# Tuning a helical minibinder against a Thermococcus DUF302 protein

The target was a DUF302 domain-containing protein from Thermococcus sp., and the sequence used may be a single domain of it. Its binding site spanned helices, strands and loops, mixing aromatic and aliphatic side chains with polar groups.

Target sequence: MQEFFSQMVEVERSGHGFEETVERIKEAAEKNGWKVTGVLDVRESLGINVCIVEICNSKYAGRALKKPETRWVAAMMPCRFAVAENPDGVYVYAMNMGLFAGAVEGELSEVFKGISEEDRKILSQALG

Starting minibinder, 70 residues: DDDFVRKGQLRQQLQIAELLWQHHGSSEKARKTVRRMVDIVEDNREEIEDIFDDESERLLRRLVRKLENS

All structures and binding outcomes described here were computed, and only experiments could confirm them. Each variant was made from the best design so far, called the template, and compared with it.

## The two helices that face the target

The first variant combined Asp2Asn and Gln9Ile in binder helix 1 and was expected to be a weaker binder than the starting design. Asn2 made fuller contact with target Asn86 than the aspartate had. Ile9 stayed against target Val9 but exchanged target Phe5 for Tyr93, and binder Glu47 gained a hydrogen bond to the backbone of target Met1. These contacts did not explain the decline, and neither mutation could be blamed alone.

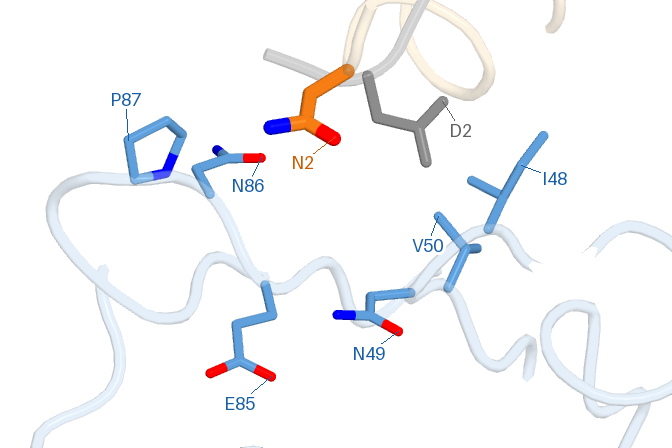
Asp2Asn near target Glu85 and Asn86, with the old side chain in gray, the new one in orange and target residues in blue. These views use one predicted model apiece and draw its polar contacts as dashes; the text counts only contacts that most of the models share.

Lys29Ser, in helix 2, left predicted binding about the same and was not kept. The long lysine had rested against target Glu105, whereas serine only grazed Gly102, Ala103 and Glu105 of the target. The lysine contact apparently contributed little, despite the opposite charges.

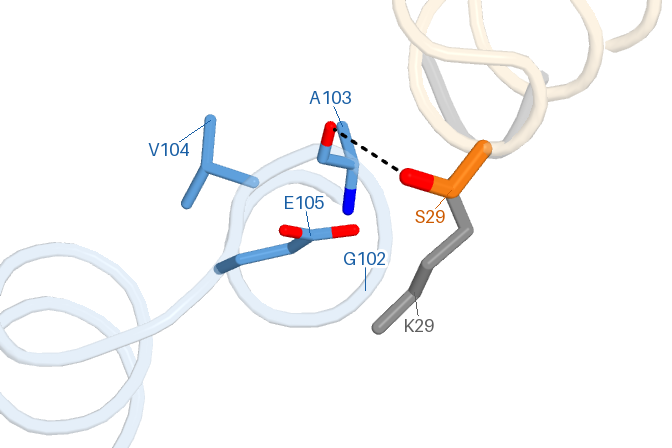
Lys29Ser beside target Gly102, Ala103 and Glu105.

With Gln12Leu in helix 1, the design was expected to be a much weaker binder. Gln12 had hydrogen-bonded to target Arg80 while lying against target Met95, and the variant could not be placed reliably on the target. Leucine cannot accept a hydrogen bond from arginine, which may have contributed.

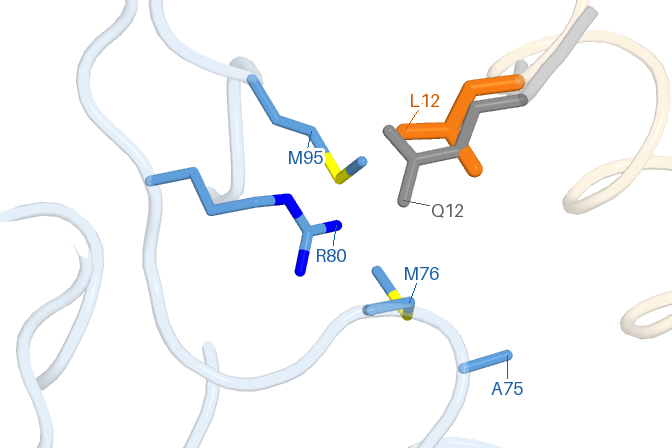
Gln12Leu with target Arg80 and Met95.

Asp2Ser was expected to give a stronger binder and became the template. Where aspartate had only brushed target Asn86, Ser2 hydrogen-bonded to it through both backbone and side chain, and also touched target Tyr93. A small hydroxyl-bearing residue probably let the start of helix 1 settle closer to these target strands.

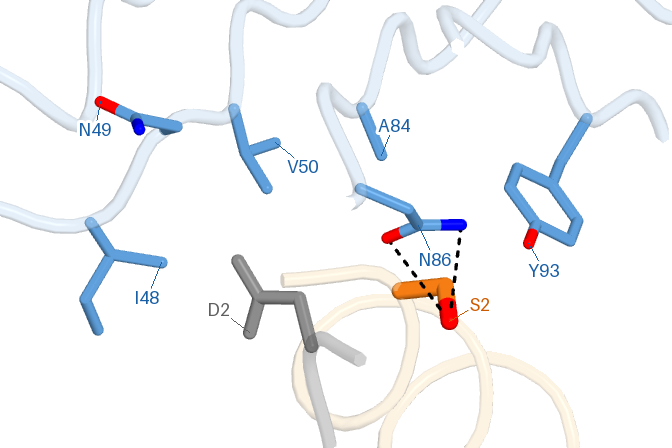
Asp2Ser with target Asn86 and Tyr93.

## Around the target's N-terminal helix and strands

Val41Ile, in binder helix 2, was expected to yield a weaker binder than the new template. Valine had touched target Phe4, and isoleucine reached target Met8 as well. Elsewhere, binder Arg6 gained contact with target Met1, while binder Leu10 lost target Phe4. The added bulk may have disturbed neighboring packing by more than its extra reach was worth.

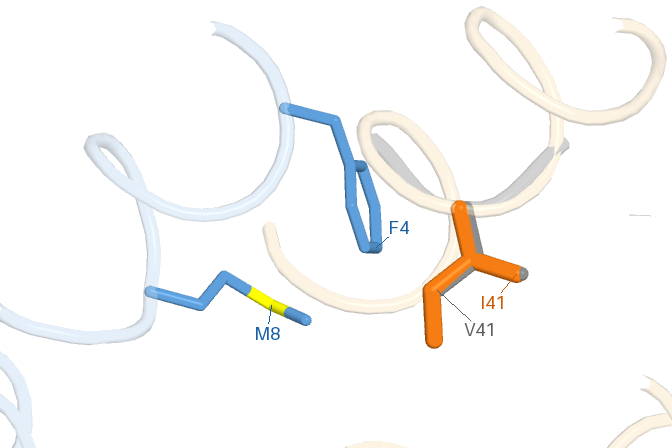
Val41Ile beside target Phe4 and Met8.

Arg6Leu and Ile48Thr together were expected to make a much stronger binder, and both were carried forward. In helix 1, Leu6 kept the arginine's contact with target Phe5 and added target Tyr93. In helix 2, Thr48 gave up the isoleucine's contact with target Phe4 and only skimmed target Met1. Binder Gln13 also gained contact with target Met95. A nonpolar leucine against aromatic rings was a plausible source of the gain, although the paired change did not isolate it.

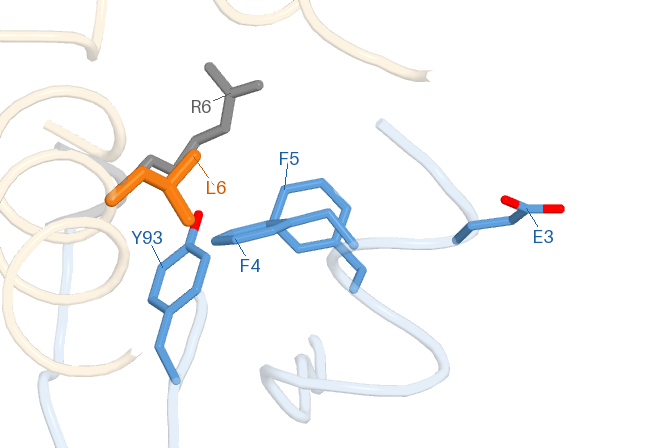
Arg6Leu with target Phe5 and Tyr93.

Asp1Asn, at the binder's N-terminal tip, made no appreciable difference to expected binding, so Asp1 stayed. Both residues touched target Ile48 and hydrogen-bonded through their backbone to target Asn86. Asparagine added contact with target Asn49 and bonded to the backbone of target Glu85 through its side chain instead of its backbone, apparently an even exchange.

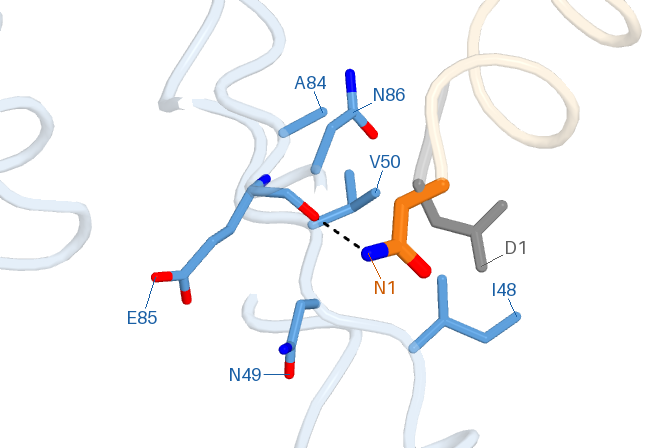
Asp1Asn among target Ile48, Asn49, Glu85 and Asn86.

## Along the length of the interface

A much weaker binder was expected from Val5Met with His24Met, near opposite ends of helix 1. Val5 had nestled among target Val50, Ala82 and Tyr93, while His24 had hydrogen-bonded to target Trp72 and touched both it and target Val104. No dependable model of the complex emerged. Methionine may have been too long for the first site or missed the hydrogen bond at the second.

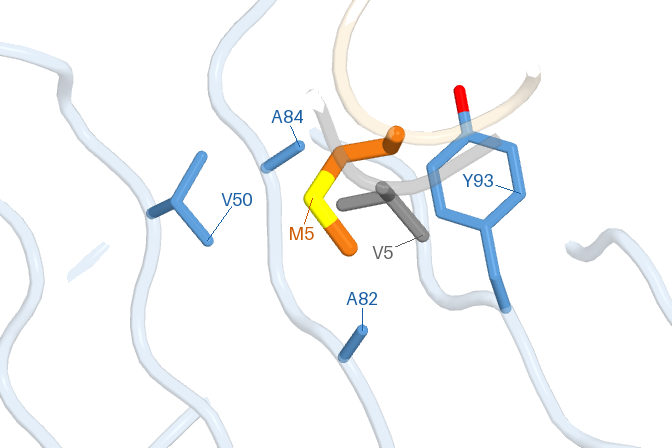
Val5Met among target Val50, Ala82 and Tyr93.

The variant carrying Phe4Trp and Leu6Val in helix 1 was expected to be a weaker binder. Tryptophan retained the phenylalanine's contacts with target Val42, Leu46, Ile48 and Val50 and added Ile52. The shorter Val6 kept target Phe5 but lost Tyr93, and binder Gln13 lost target Met95. Reduced reach at position 6 could account for this, though tryptophan may have carried its own cost.

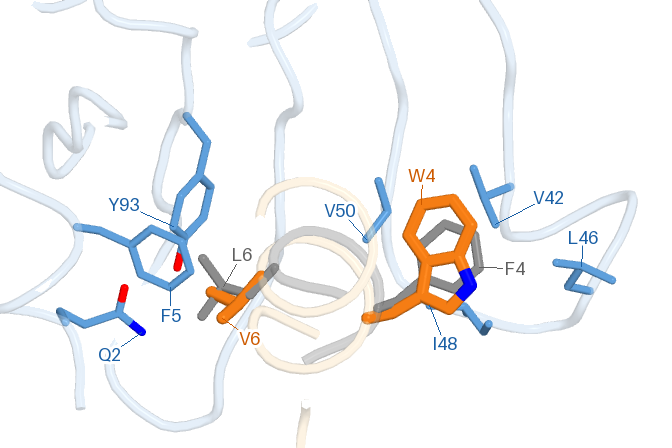
Phe4Trp and Leu6Val with target Phe5, Val42, Leu46, Ile48 and Tyr93.

Gln12Leu, now paired with Asp43Ser, was expected to produce a weaker binder than the template. This time the complex could be modelled, and Leu12 remained against target Met95 without the hydrogen bond to target Arg80. Position 43 in helix 2 made no consistent target contact as either residue, so the missing bond was the likelier cause.

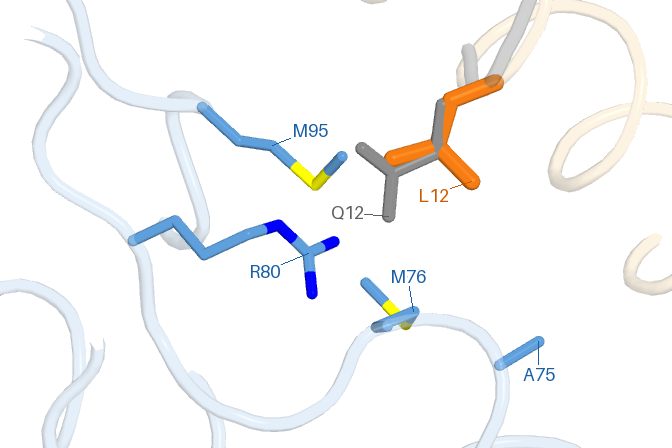
Gln12Leu near target Met76, Arg80 and Met95.

Thr48Met was expected to make the design a stronger binder and entered the template. Threonine had hardly reached target Met1, whereas methionine lay against both Met1 and Phe4 of the target. Its long, flexible, nonpolar side chain seemed to suit this hydrophobic patch, recovering the ring contact that the original isoleucine had made.

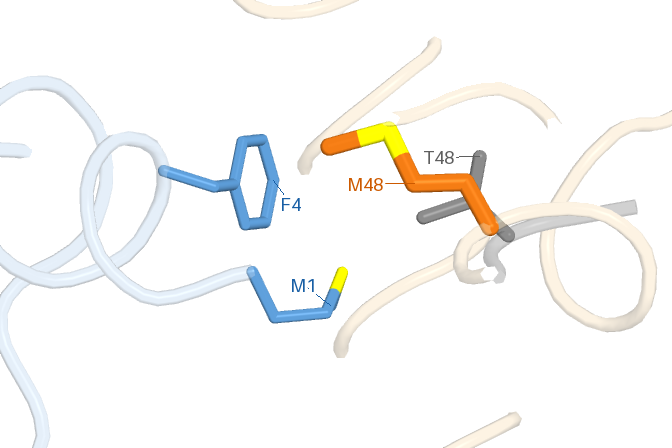
Thr48Met beside target Met1 and Phe4.

Combining Phe4Val with Val41Ile gave what was expected to be a weaker binder. Binder Phe4 had spanned target Val42, Leu46, Ile48 and Val50, but valine managed only a glancing contact with Ile48. Binder Asp1 also lost its backbone hydrogen bond to target Asn86. Position 41 touched target Met8 before and after. Removing the ring probably hurt, but Val41Ile had already been unfavorable alone and may have shared the blame.

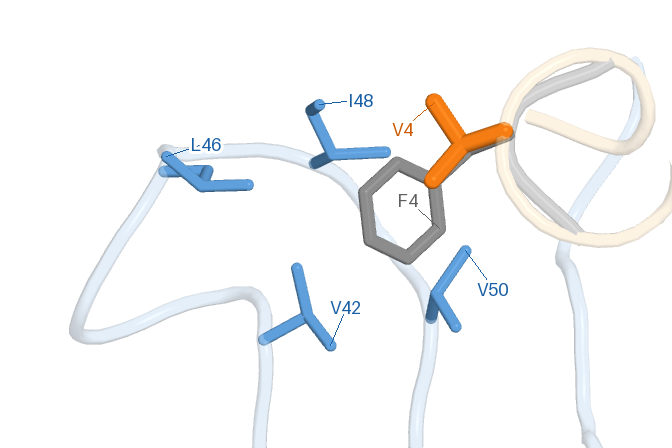
Phe4Val with target Val42, Leu46, Ile48 and Val50.

## The patches around target Trp72 and Met8

Leu20Glu with Ile40Lys was expected to be a far weaker binder. In helix 1, Leu20 had rested on target Trp72 and Ala103. In helix 2, Ile40 had lain along target Glu3, Phe4, Gln7 and Met8. The variant's placement was too uncertain to read new contacts. Burying a charge means stripping away its water, a likely penalty at either of these largely nonpolar sites.

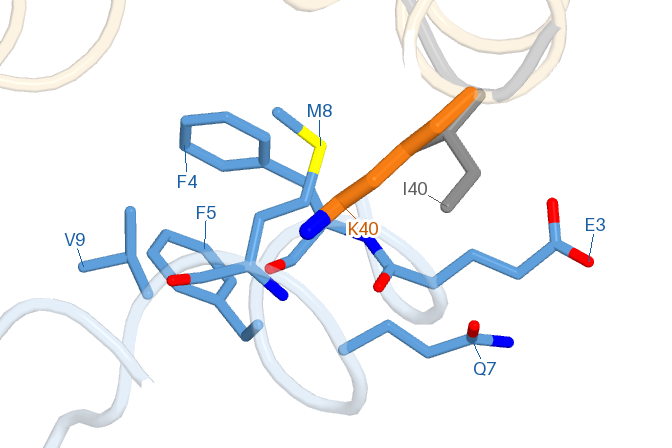
Ile40Lys, with the variant laid onto the template's pose, near target Glu3, Phe4, Gln7 and Met8.

Leu20Gln plus Val41Ile was also expected to be a much weaker binder, again without a trustworthy bound arrangement. In the template, Leu20 had met target Trp72 and Ala103, and Val41 had met target Met8. Even a neutral polar group may have been unwelcome at position 20, although Val41Ile clouded that reading.

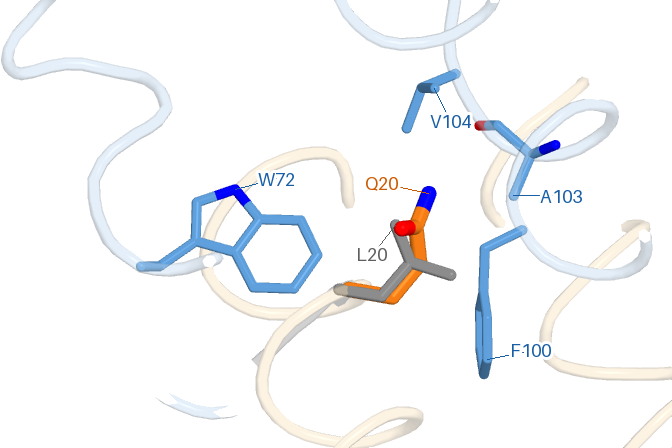
Leu20Gln, with the variant superimposed on the template's pose, near target Trp72 and Ala103.

For Ile16Val with Leu20Tyr, the expectation was a far weaker binder. Binder Ile16 had sat among target Met76, Met95 and Phe100, a helical turn from Leu20 and its contacts with target Trp72 and Ala103. The new contacts could not be established. Valine may have left a gap, tyrosine may have crowded its neighbors, or both.

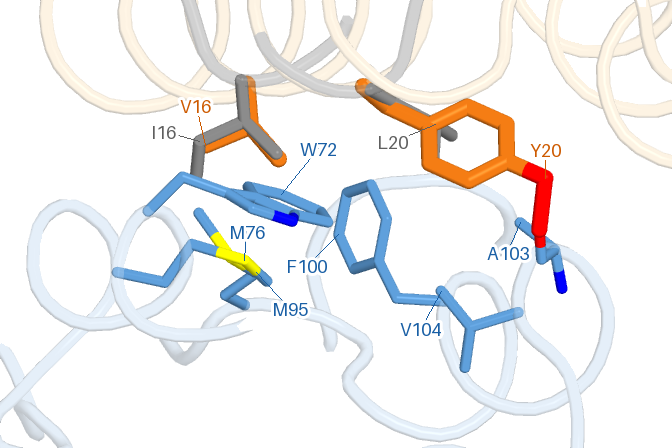
Ile16Val and Leu20Tyr with target Trp72, Met76, Met95, Phe100 and Ala103.

## Helix 1 against target Tyr93 and Met95

Leu6Glu alone was expected to result in a much weaker binder. Like leucine, glutamate touched target Phe5 and Tyr93, and it even hydrogen-bonded to the tyrosine. Binder Gln13 traded target Met95 for Val9, binder Val41 lost target Met8, and binder Ile51 gained target Met1. Binder Asp43 was also no longer close to the like charge of target Glu3. The cost of a carboxylate against aromatic rings probably outweighed the gains.

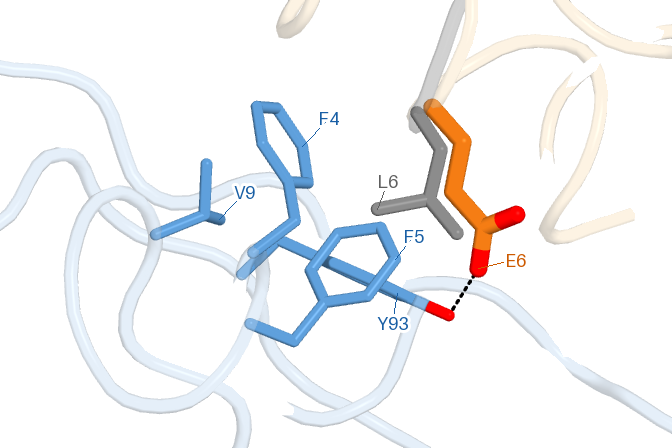
Leu6Glu beside target Phe5 and Tyr93.

With Gln13Phe, a much weaker binder was expected. The ring kept the glutamine's contacts with target Met8 and Met95 and added Leu99, but could not hydrogen-bond to the Met8 backbone. Helix 2 gained contacts with target Phe4 and Phe5. Meanwhile, binder Gln12 lost its bond to target Arg80, binder Ile16 lost target Met95, and binder Lys29 lost target Ala103. The extra hydrophobic contact seemed a poor trade for these hydrogen bonds and the surrounding fit.

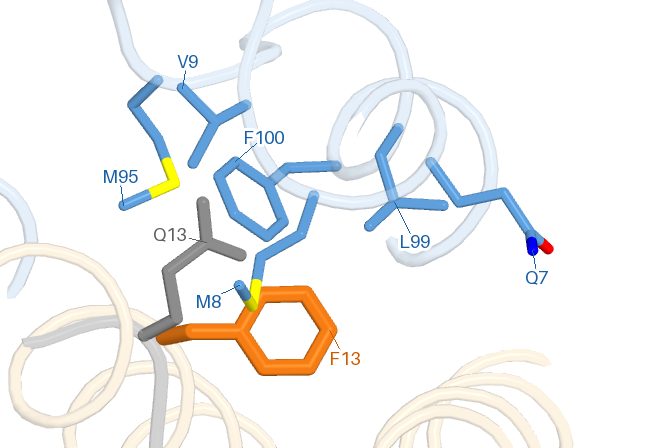
Gln13Phe among target Met8, Met95 and Leu99.

Gln12Ile was expected to be a weaker binder, leaving the template unchanged. Isoleucine lost the hydrogen bond to target Arg80 and made only faint contact with that residue and target Met95. As with leucine, a nonpolar side chain appeared unable to stand in for the amide.

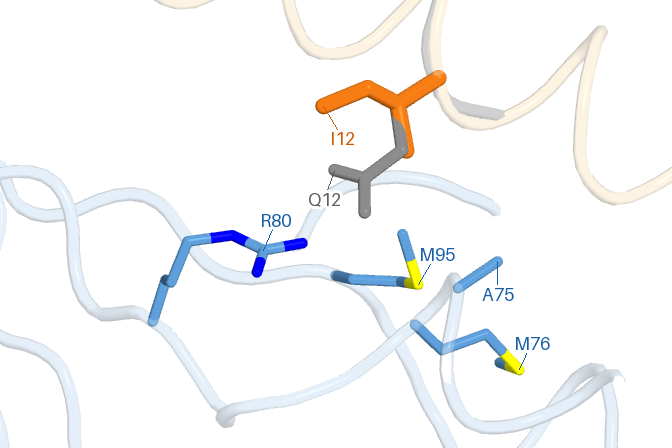
Gln12Ile with target Arg80 and Met95.

## The whole interface

The best design carried Asp2Ser, Arg6Leu and Ile48Met, the last reached by way of threonine. It was expected to be a much stronger binder than the starting design, and its interface was modelled with confidence.

Final sequence: DSDFVLKGQLRQQLQIAELLWQHHGSSEKARKTVRRMVDIVEDNREEMEDIFDDESERLLRRLVRKLENS

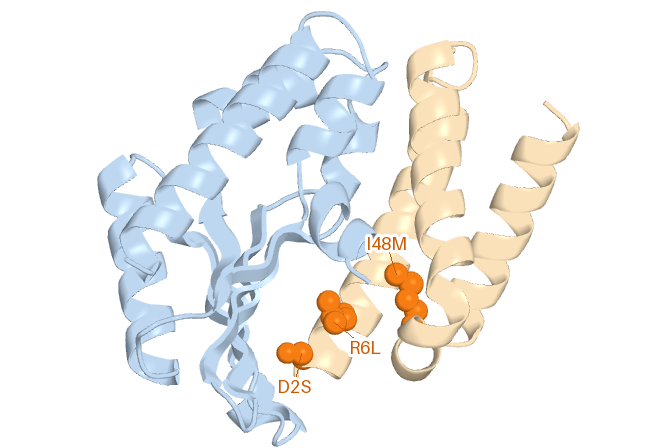
The final complex, with the target in pale blue, the binder in pale orange and the side chains that differ from the start as orange spheres.

The predictions favored a hydrophobic binder face with polar residues at specific points. On the nonpolar side, they favored leucine at binder position 6 against target Phe5 and Tyr93, and methionine over threonine at 48 against target Met1 and Phe4. Less directly, since the evidence came from paired mutations, they supported keeping the binder's aromatic Phe4, its aliphatic Val5, Ile16, Leu20 and Ile40, and His24 beside target Trp72. For hydrogen bonding, they favored a small serine at 2 for target Asn86, glutamine at 12 for target Arg80, and glutamine at 13 for the backbone of target Met8.

Binder positions 1 and 29 tolerated the mutations tried. The predictions disfavored a negative charge at 6, extra bulk at 41, and every variant that replaced Leu20. They also disfavored trading either hydrogen-bonding glutamine for a hydrophobic residue, even when the replacement touched more of the target.